Shaping a minibinder against ribosomal protein L7ae

The binder covers a mostly helical surface of the 50S ribosomal protein L7ae from a Bacillota bacterium. Helices near the two ends of the target chain present a nonpolar patch of leucine, methionine, alanine and phenylalanine, bordered by polar and charged side chains. The binder is a 72-residue miniprotein that meets this surface with three helices. All structures and outcomes here are computed from predictions of the interface, and none is measured.

Target sequence: MSYLNMLGLAQAAGAVVAGEGAVEAALRKSRVRLLLLASDASSNTTKRFRNLARRFQVPLLVIPASKDELGKCIGKGMRAVVGLTRHEFARLIEQGVQHEERAKTL

Starting binder sequence: MSADFLREKRKARRIYQEMKPFASDSLLLAVAAALKPAIERSPGTATTPRERRRYRLMRMFYLNLRRYFAGR

Co-folded model of the target and the binder:
């Protein structure tokens, strides 16, 4: 999944916030440009962050990566949710997710 | 040349090649502009082996972008 590698670059550039508490705090500070949820996030976590994304008007993607994969690509343990704090990385990763989903349907 | 270094170099090239089909030149320039100050800060802040590997990956990827724009 190419977008996980791009997320690792974003983390190295300081453009990622990870974990439910940290991401919520960053949302309240208007610092999040894109939310990513792992495919195996709990229903409670998914509902919570869909509501937060709506409230703060931040786009949210549920990606086909597991919590383990999402954590590993940024050098951390399992993470259900991450946020991109810079628009250029958010756009790059959003386009990468869309590109990969198109490849699966062909 | 270490196995880690070669793996990271190949990974940086793969990321660059994978994103070229969908990322515009203006987006790539914006990403490069965001990476440059992080590269300039990070030699002193990358203290664990994992952080150093991620720093090297970021720098190698940035150099791929620079070569792309230099050749245009």
């Amino acid at each position: 999944m190419s977008y996980l590698n791009m997320l690792g670059l974003a983390q190295a550039a300081g453009a990622v916030v990870a974990g439910e508490g940290a991401v919520e705090a960053a949302l309240r500070k208007s610092r999040v440009r894109l939310l990513l949820l792992a495919s195996d996030a709990s229903s409670n976590t998914t509902k919570r962050f869909r509501n937060l994304a709506r409230r703060f008007q931040v786009p949210l993607l549920v990606i086909p990566a597991s919590k383990d994969e999402l954590g590993k690509c940024i050098g951390k343990g399992m993470r259900a949710v991450v946020g991109l704090t810079r628009h250029e990385f958010a756009r790059l990763i959003e386009q990468g997710v869309q590109h990969e989903e198109r490849a699966k349907t062909l | 040349m270490s196995a880690d270094f070669l793996r990271e170099k190949r990974k940086a090239r793969r990321i660059y090649q994978e994103m070229k089909p969908f990322a515009s030149d203006s987006l790539l320039l914006a990403v490069a502009a965001a990476l440059k100050p992080a590269i300039e800060r990070s030699p002193g802040t990358a203290t664990t082996p994992r952080e150093r590997r991620r720093y090297r990956l970021m720098r190698m990827f940035y150099l791929n972008l620079r070569r792309y724009f230099a050749g245009r």

At the start, binder helix 1 lies against target Asn5, Met6 and Leu9 and reaches His99. Helix 2 covers target Glu88, Phe89 and Leu92, while helix 3 meets Leu9, Ala12, Ala13 and the loop around Gly75. Each round makes one or more substitutions in the working design, the best binder so far, and is judged against it.

Round 1 makes Leu35Arg in helix 2, where the leucine rests against target Phe89. The variant is predicted to bind far worse and is dropped. It cannot be placed reliably on the target, probably because a nonpolar site offers a charged group nothing to replace the water it must shed.

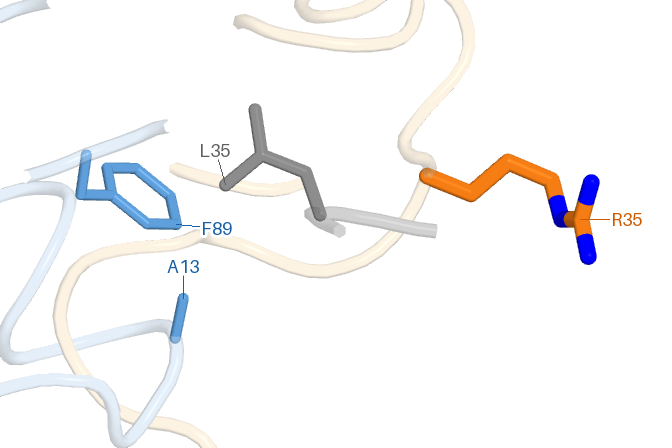
Leu35Arg, overlaid on the earlier design's pose, with the old side chain in gray, the new one in orange and target Ala13 and Phe89 in blue. The close-ups each come from a single predicted structure, whose polar contacts are dashed; only those that persist from model to model count as bonds in the text.

Round 2 combines Glu18Leu, Ala38Tyr and Leu57Phe, one in each helix. The old residues touch target Ser2, Ala13 and Leu9, respectively. Predicted binding is greatly reduced, so the starting design stays. Phe57 reaches target Asn5 and Leu9, but Leu18 and Tyr38 find no lasting partner, and binder Met58 loses target Ala13. Tyrosine may be too large for the alanine's place, though its effect is not isolated.

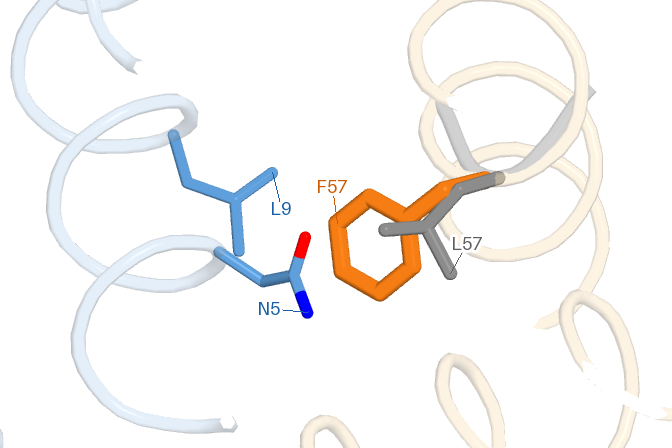
Leu57Phe beside target Asn5 and Leu9, with the old binder overlaid on the new pose.

Round 3 tries Ile15Leu, Leu27Tyr and Arg50Gln. Ile15 in helix 1 touches target Asn5 and Leu9, Leu27 in helix 2 lies against Glu88, Arg91 and Leu92, and Arg50 in helix 3 hydrogen-bonds to the Gly75 backbone. The result is expected to be a much weaker binder and is discarded. Leu15 adds target Ser2, but Tyr27 keeps only Arg91, with a hydrogen bond, and Gln50 just grazes Gly75. The lost packing and backbone bond may outweigh the gains.

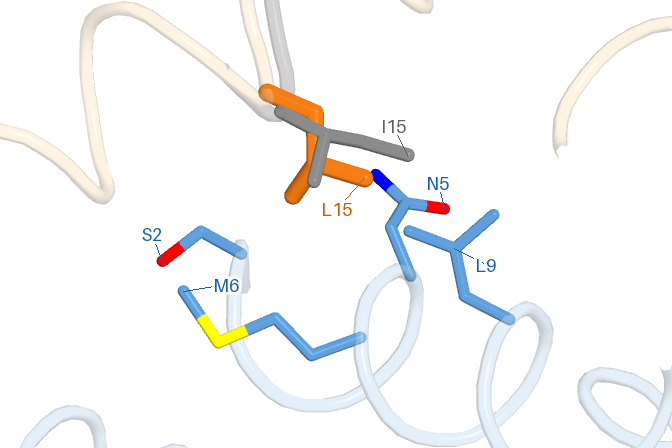
Ile15Leu with target Ser2, Asn5, Met6 and Leu9.

Round 4 makes Pro37Glu, replacing a helix 2 proline that has no consistent contact with the target. This is predicted to be helpful, and Glu37 enters the working design. It forms a salt bridge with target Arg86. The charge pair may explain the gain, but so may the removal of proline, which cannot donate the backbone hydrogen bond that a helix uses.

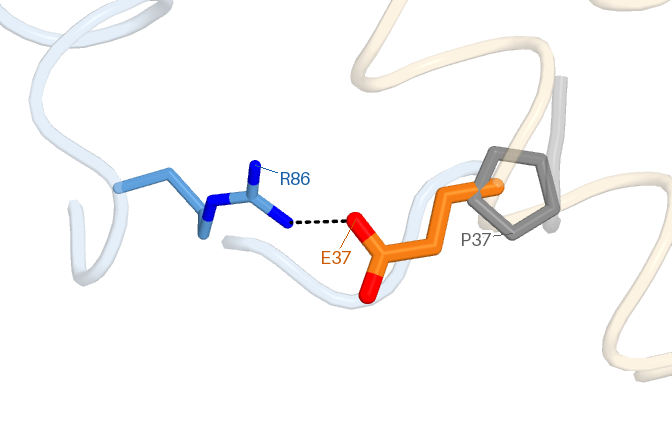
Pro37Glu next to target Arg86.

Round 5 brings Phe22Ile, Arg50Glu and Arg54Asn. Phe22 in helix 1 touches target Met6, Leu92, Gln95, Gly96 and His99. In helix 3, Arg50 meets target Gly75, while Arg54 contacts Gly8, Gln11, Ala12 and Ile74 and hydrogen-bonds to the Cys73 backbone. Predicted binding is improved, and all three are kept.

Ile22 retains target Gln95 and His99, Glu50 stays on Gly75, and Asn54 touches Gly8 and hydrogen-bonds to Gln11 and the Cys73 backbone. Binder Glu51 also gains a salt bridge with target Lys76. Removing two arginines plausibly makes helix 3 a better electrostatic match for this lysine-bearing part of the target.

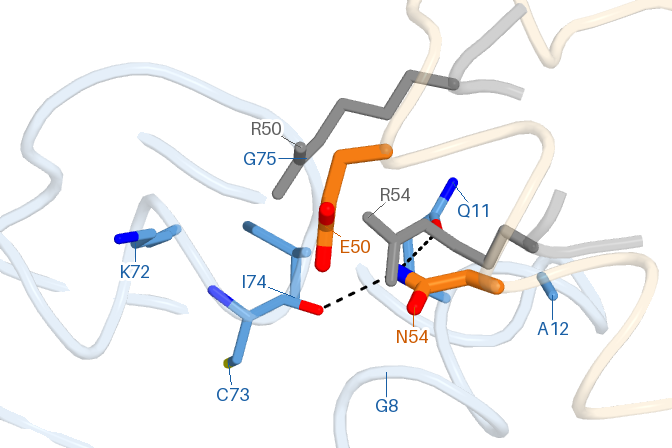
Arg54Asn and Arg50Glu with target Gly8, Gln11, Ala12 and the stretch from Lys72 to Gly75.

In round 6 the substitutions are Leu27Phe, Glu50Tyr and Tyr55Glu. Leu27 sits on target Glu88, Arg91 and Leu92, Glu50 touches Gly75, and Tyr55 in helix 3 brushes Ala12. The variant is predicted to bind worse and is set aside. Tyr50 adds target Lys72 and Glu55 remains peripheral, but Phe27 loses Glu88, and binder Val31 loses Phe89 and Leu92. A ring at position 27 may disturb the seating of helix 2.

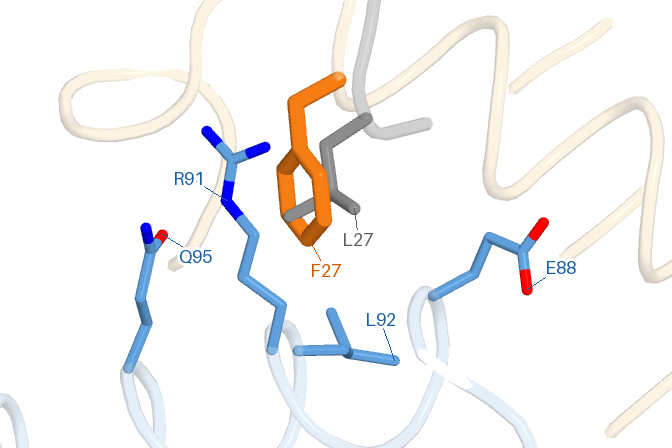
Leu27Phe among target Glu88, Arg91, Leu92 and Gln95.

Round 7 introduces Ala30Glu, Leu57Phe and Phe61Thr. Ala30 in helix 2 only skims target Glu88. In helix 3, Leu57 grazes target Leu9 and Phe61 rests against it. This version is expected to be a stronger binder and becomes the working design.

Glu30 hydrogen-bonds to target His87 and forms a salt bridge with Arg91, while Phe57, Thr61 and binder Met19 all touch target Leu9. The new polar links and the repacking may both contribute. Leu57Phe also appears in the rejected set of round 2, a reminder that a group's outcome says little about any one member.

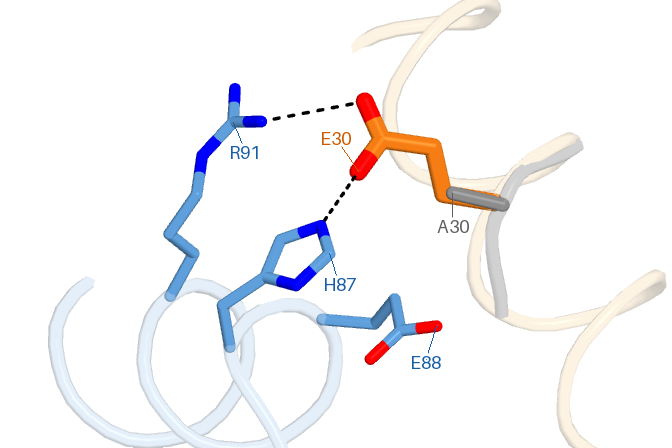
Ala30Glu with target His87, Glu88 and Arg91.

Round 8 tests Ala23Tyr, Leu27Ala and Ala34Asp. Ala23, in the loop after helix 1, lightly touches target Leu92 and Gln95. In helix 2, Leu27 covers target Glu88, Arg91 and Leu92, and Ala34 meets Glu88 and Phe89. The set is predicted to be very harmful and is not kept. No dependable bound arrangement emerges. Aspartate beside target Glu88 would bring like charges together, and shortening Leu27 would remove packing, so either could contribute.

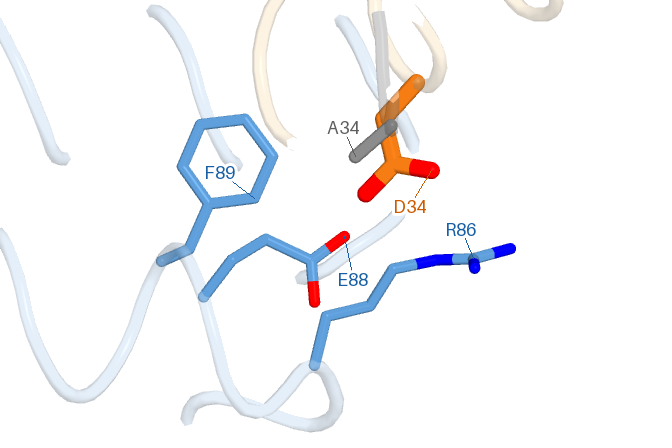
Ala34Asp near target Arg86, Glu88 and Phe89.

Round 9 makes Glu30Gln, Val31His and Met58Ala. Glu30 links to target His87 and Arg91, Val31 touches Phe89, and Met58 in helix 3 covers Ala12 and Ala13. Predicted binding is sharply reduced, and the working design stands. Gln30 trades its polar links for contact with target Glu88, and Ala58 hardly reaches Leu9 and Ala12. His31 touches target Glu88, Phe89 and Leu92 and bonds to the Glu88 backbone, which apparently cannot make up for the lost charge pair and nonpolar cover.

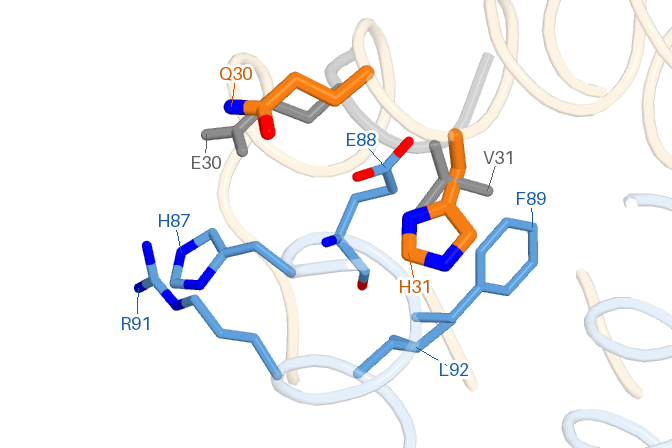
Val31His and Glu30Gln with target His87, Glu88, Phe89, Arg91 and Leu92.

Round 10 makes the single substitution Asn54Asp, where the asparagine now contacts target Ala12. Predicted binding is essentially unchanged, and Asn54 stays. Aspartate has nearly the same shape and keeps that contact, suggesting that this site tolerates a negative charge.

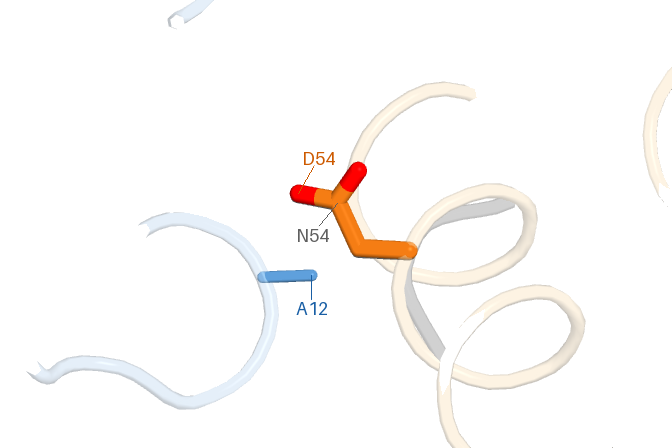
Asn54Asp beside target Ala12.

Round 11 combines Glu30Asn, Ala38Phe and Met58Phe. Glu30 engages target His87 and Arg91, Ala38 touches Ala13, and Met58 spans Ala12 and Ala13. The variant is predicted to bind much worse and is rejected. Asn30 merely touches target Glu88, while Phe38 meets Ala12 and Ala13 and Phe58 shifts to Leu9 and Ala12. The missing salt bridge is one likely cause, and crowding by two rings is another.

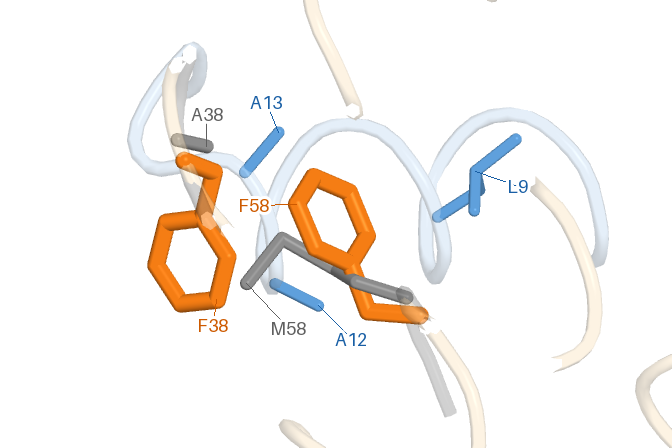
Met58Phe and Ala38Phe with target Leu9, Ala12 and Ala13.

Round 12 tries Leu27Gln, Glu37Val and Phe57Tyr. Leu27 contacts target Glu88, Arg91 and Leu92, Glu37 pairs with Arg86, and Phe57 lies on Leu9. Together the substitutions are predicted to be harmless, but they bring no clear gain and are not adopted.

Gln27 keeps target Arg91 and hydrogen-bonds to Gln95, Val37 loses the salt bridge, and Tyr57 only brushes Leu9. Binder Ile22 gains target Met6 and Leu92, so gains may offset losses. Alternatively, much of the benefit in round 4 may come from removing proline.

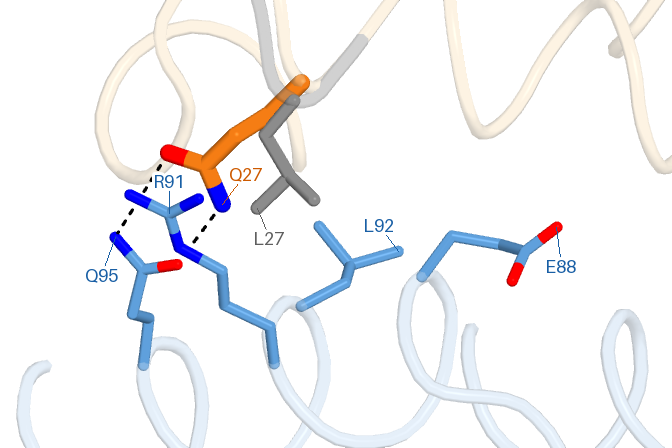
Leu27Gln among target Glu88, Arg91, Leu92 and Gln95.

Round 13 makes Ala23Val at the loop position that skims target Leu92 and Gln95. The variant is predicted to bind about as well, so alanine remains. Valine contacts both residues more fully, but binder Ile22 loses target Gly96 and binder Leu27 loses Leu92. Packing seems to be redistributed with little net change.

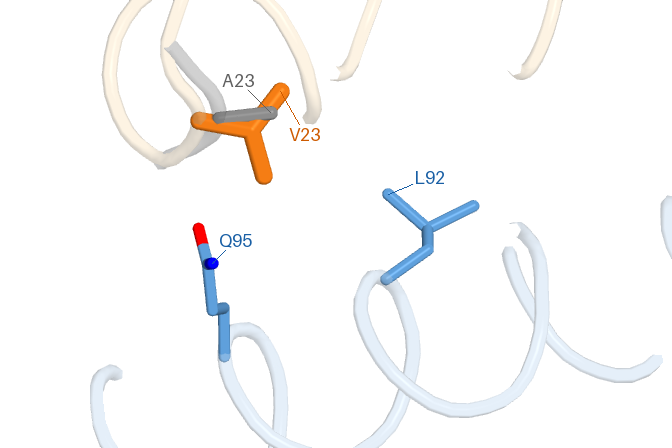
Ala23Val next to target Leu92 and Gln95.

Round 14 brings Ile22Arg, Val31Ala and Leu35Arg. Ile22 touches target Gln95, Gly96 and His99, Val31 meets Phe89, and Leu35 contacts Leu9 and Phe89. A far weaker binder is expected, and none of the three is kept. The prediction settles on no trustworthy placement. Leu35Arg alone has this effect in round 1 and may suffice here, leaving the other two hard to judge.

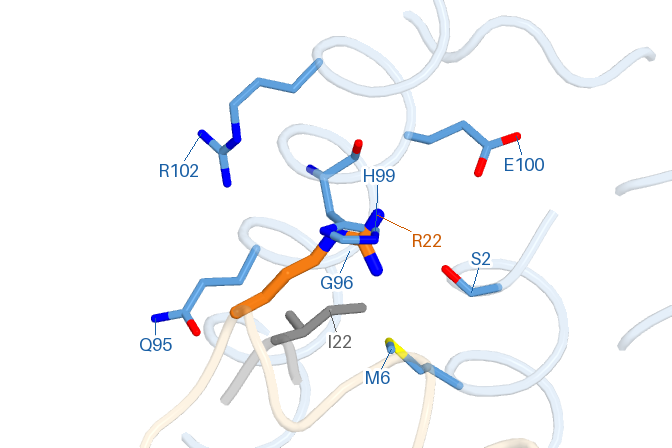
Ile22Arg, overlaid on the earlier design's pose, near target residues including Met6, Gln95, Gly96 and His99.

In round 15 the substitutions are Arg14Phe, Ile22Ala and Ala34Phe. Arg14 in helix 1 grazes target Asn5, Ile22 lies on Gln95, Gly96 and His99, and Ala34 faces Glu88 and Phe89. Predicted binding is strongly reduced, so the variant is dropped. Phe14 stays marginal and Ala22 keeps only target His99. Phe34 reaches target Ala13, Arg86 and Phe89, while binder Glu37 loses its bridge to Arg86. The ring may intrude on that pair, and alanine probably underfills position 22.

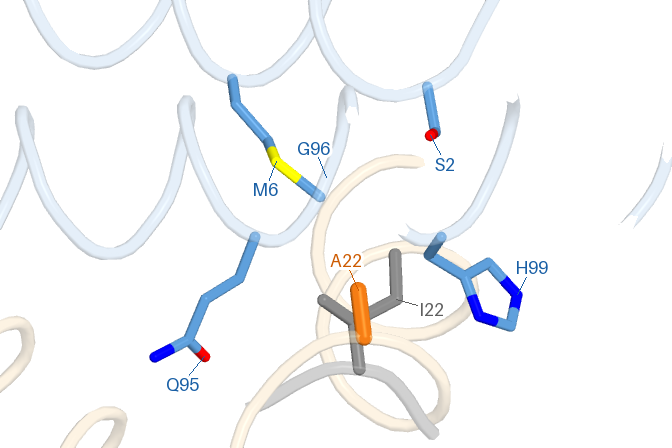
Ile22Ala with target Ser2, Met6, Gln95, Gly96 and His99.

Round 16 tests Ile22Asn, Ala23Tyr and Met58Trp. Ile22 contacts target Gln95, Gly96 and His99, Ala23 brushes Leu92 and Gln95, and Met58 covers Ala12 and Ala13. The combination is predicted to be highly harmful and is discarded. Tyr23 touches target Leu92, Gln95 and His99 and bonds to the Leu92 backbone, but Asn22 keeps only His99 and Trp58 only Ala12. Binder Glu18 and Met19 also lose contacts, suggesting that helix 1 sits less well.

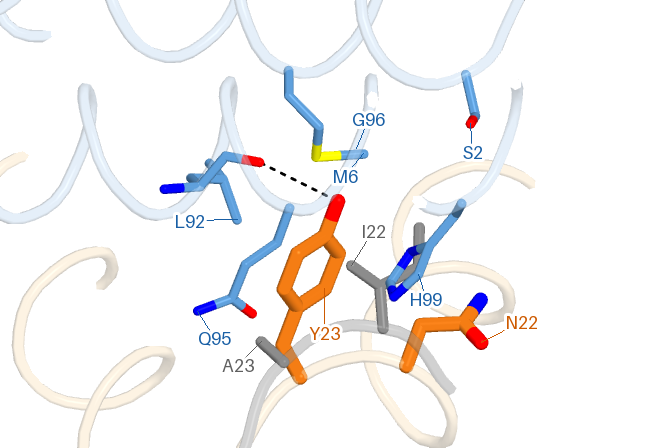
Ile22Asn and Ala23Tyr near target residues including Leu92, Gln95, Gly96 and His99.

Round 17 makes Thr47Lys in a binder loop, where threonine has no persistent target contact. The substitution is predicted to be harmless, with no real gain, and Thr47 stays. Lysine likewise finds no partner, which probably explains the indifference.

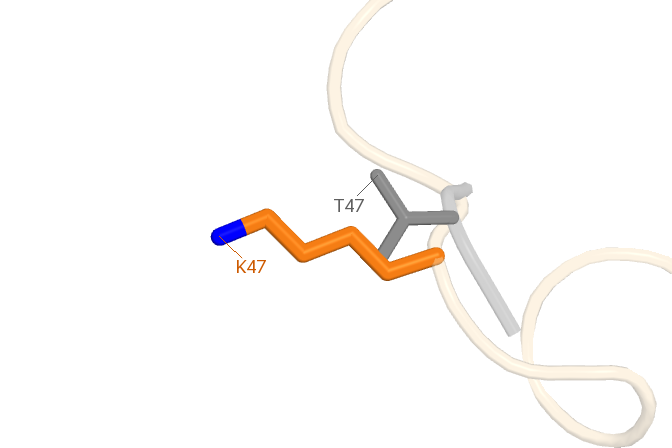
Thr47Lys, with no target residue near enough to be drawn.

The best design overall is the working design from round 7, carrying Phe22Ile, Ala30Glu, Pro37Glu, Arg50Glu, Arg54Asn, Leu57Phe and Phe61Thr. It is predicted to bind far better than the start, and its interface is modelled with confidence.

Final binder sequence: MSADFLREKRKARRIYQEMKPIASDSLLLEVAAALKEAIERSPGTATTPEERRNYRFMRMTYLNLRRYFAGR

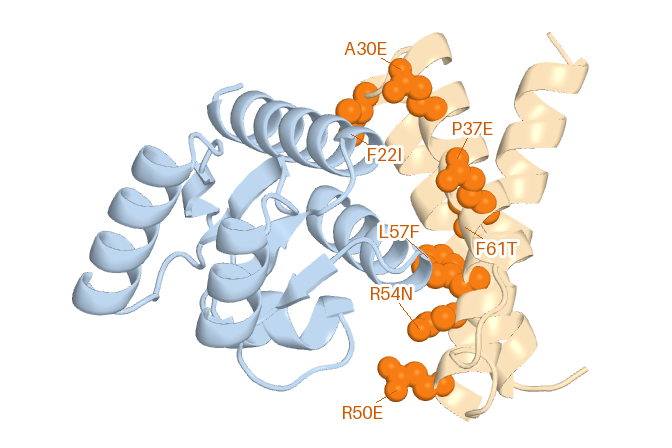
The whole final complex, with the target in pale blue, the binder in pale orange and side chains that differ from the start as orange spheres.

The predictions favor a closely fitted nonpolar center. Binder Val31, Ala34 and Leu35 cover target Phe89, binder Ala38 and Met58 cover Ala13, and binder Met19, Phe57 and Thr61 gather around Leu9. Medium-sized side chains suit binder positions 22 and 27, with isoleucine beside target His99 and leucine beside Leu92, although glutamine at 27 is tolerated in one combination.

Around this center, the predictions favor acidic or neutral polar side chains near the target's basic residues. Binder Glu30 faces target His87 and Arg91, binder Glu37 replaces a helical proline opposite Arg86, and Glu50 and Asn54 replace arginines in helix 3. The salt bridge from position 37 appears dispensable in some contexts.

The clearest thing to avoid is arginine at binder position 35. Evidence from grouped substitutions, which is less certain, also argues against aromatic rings at 23, 27, 34, 38 and 58, aspartate at 34, alanine at 22, 27 or 58, and losing the negative charge at 30.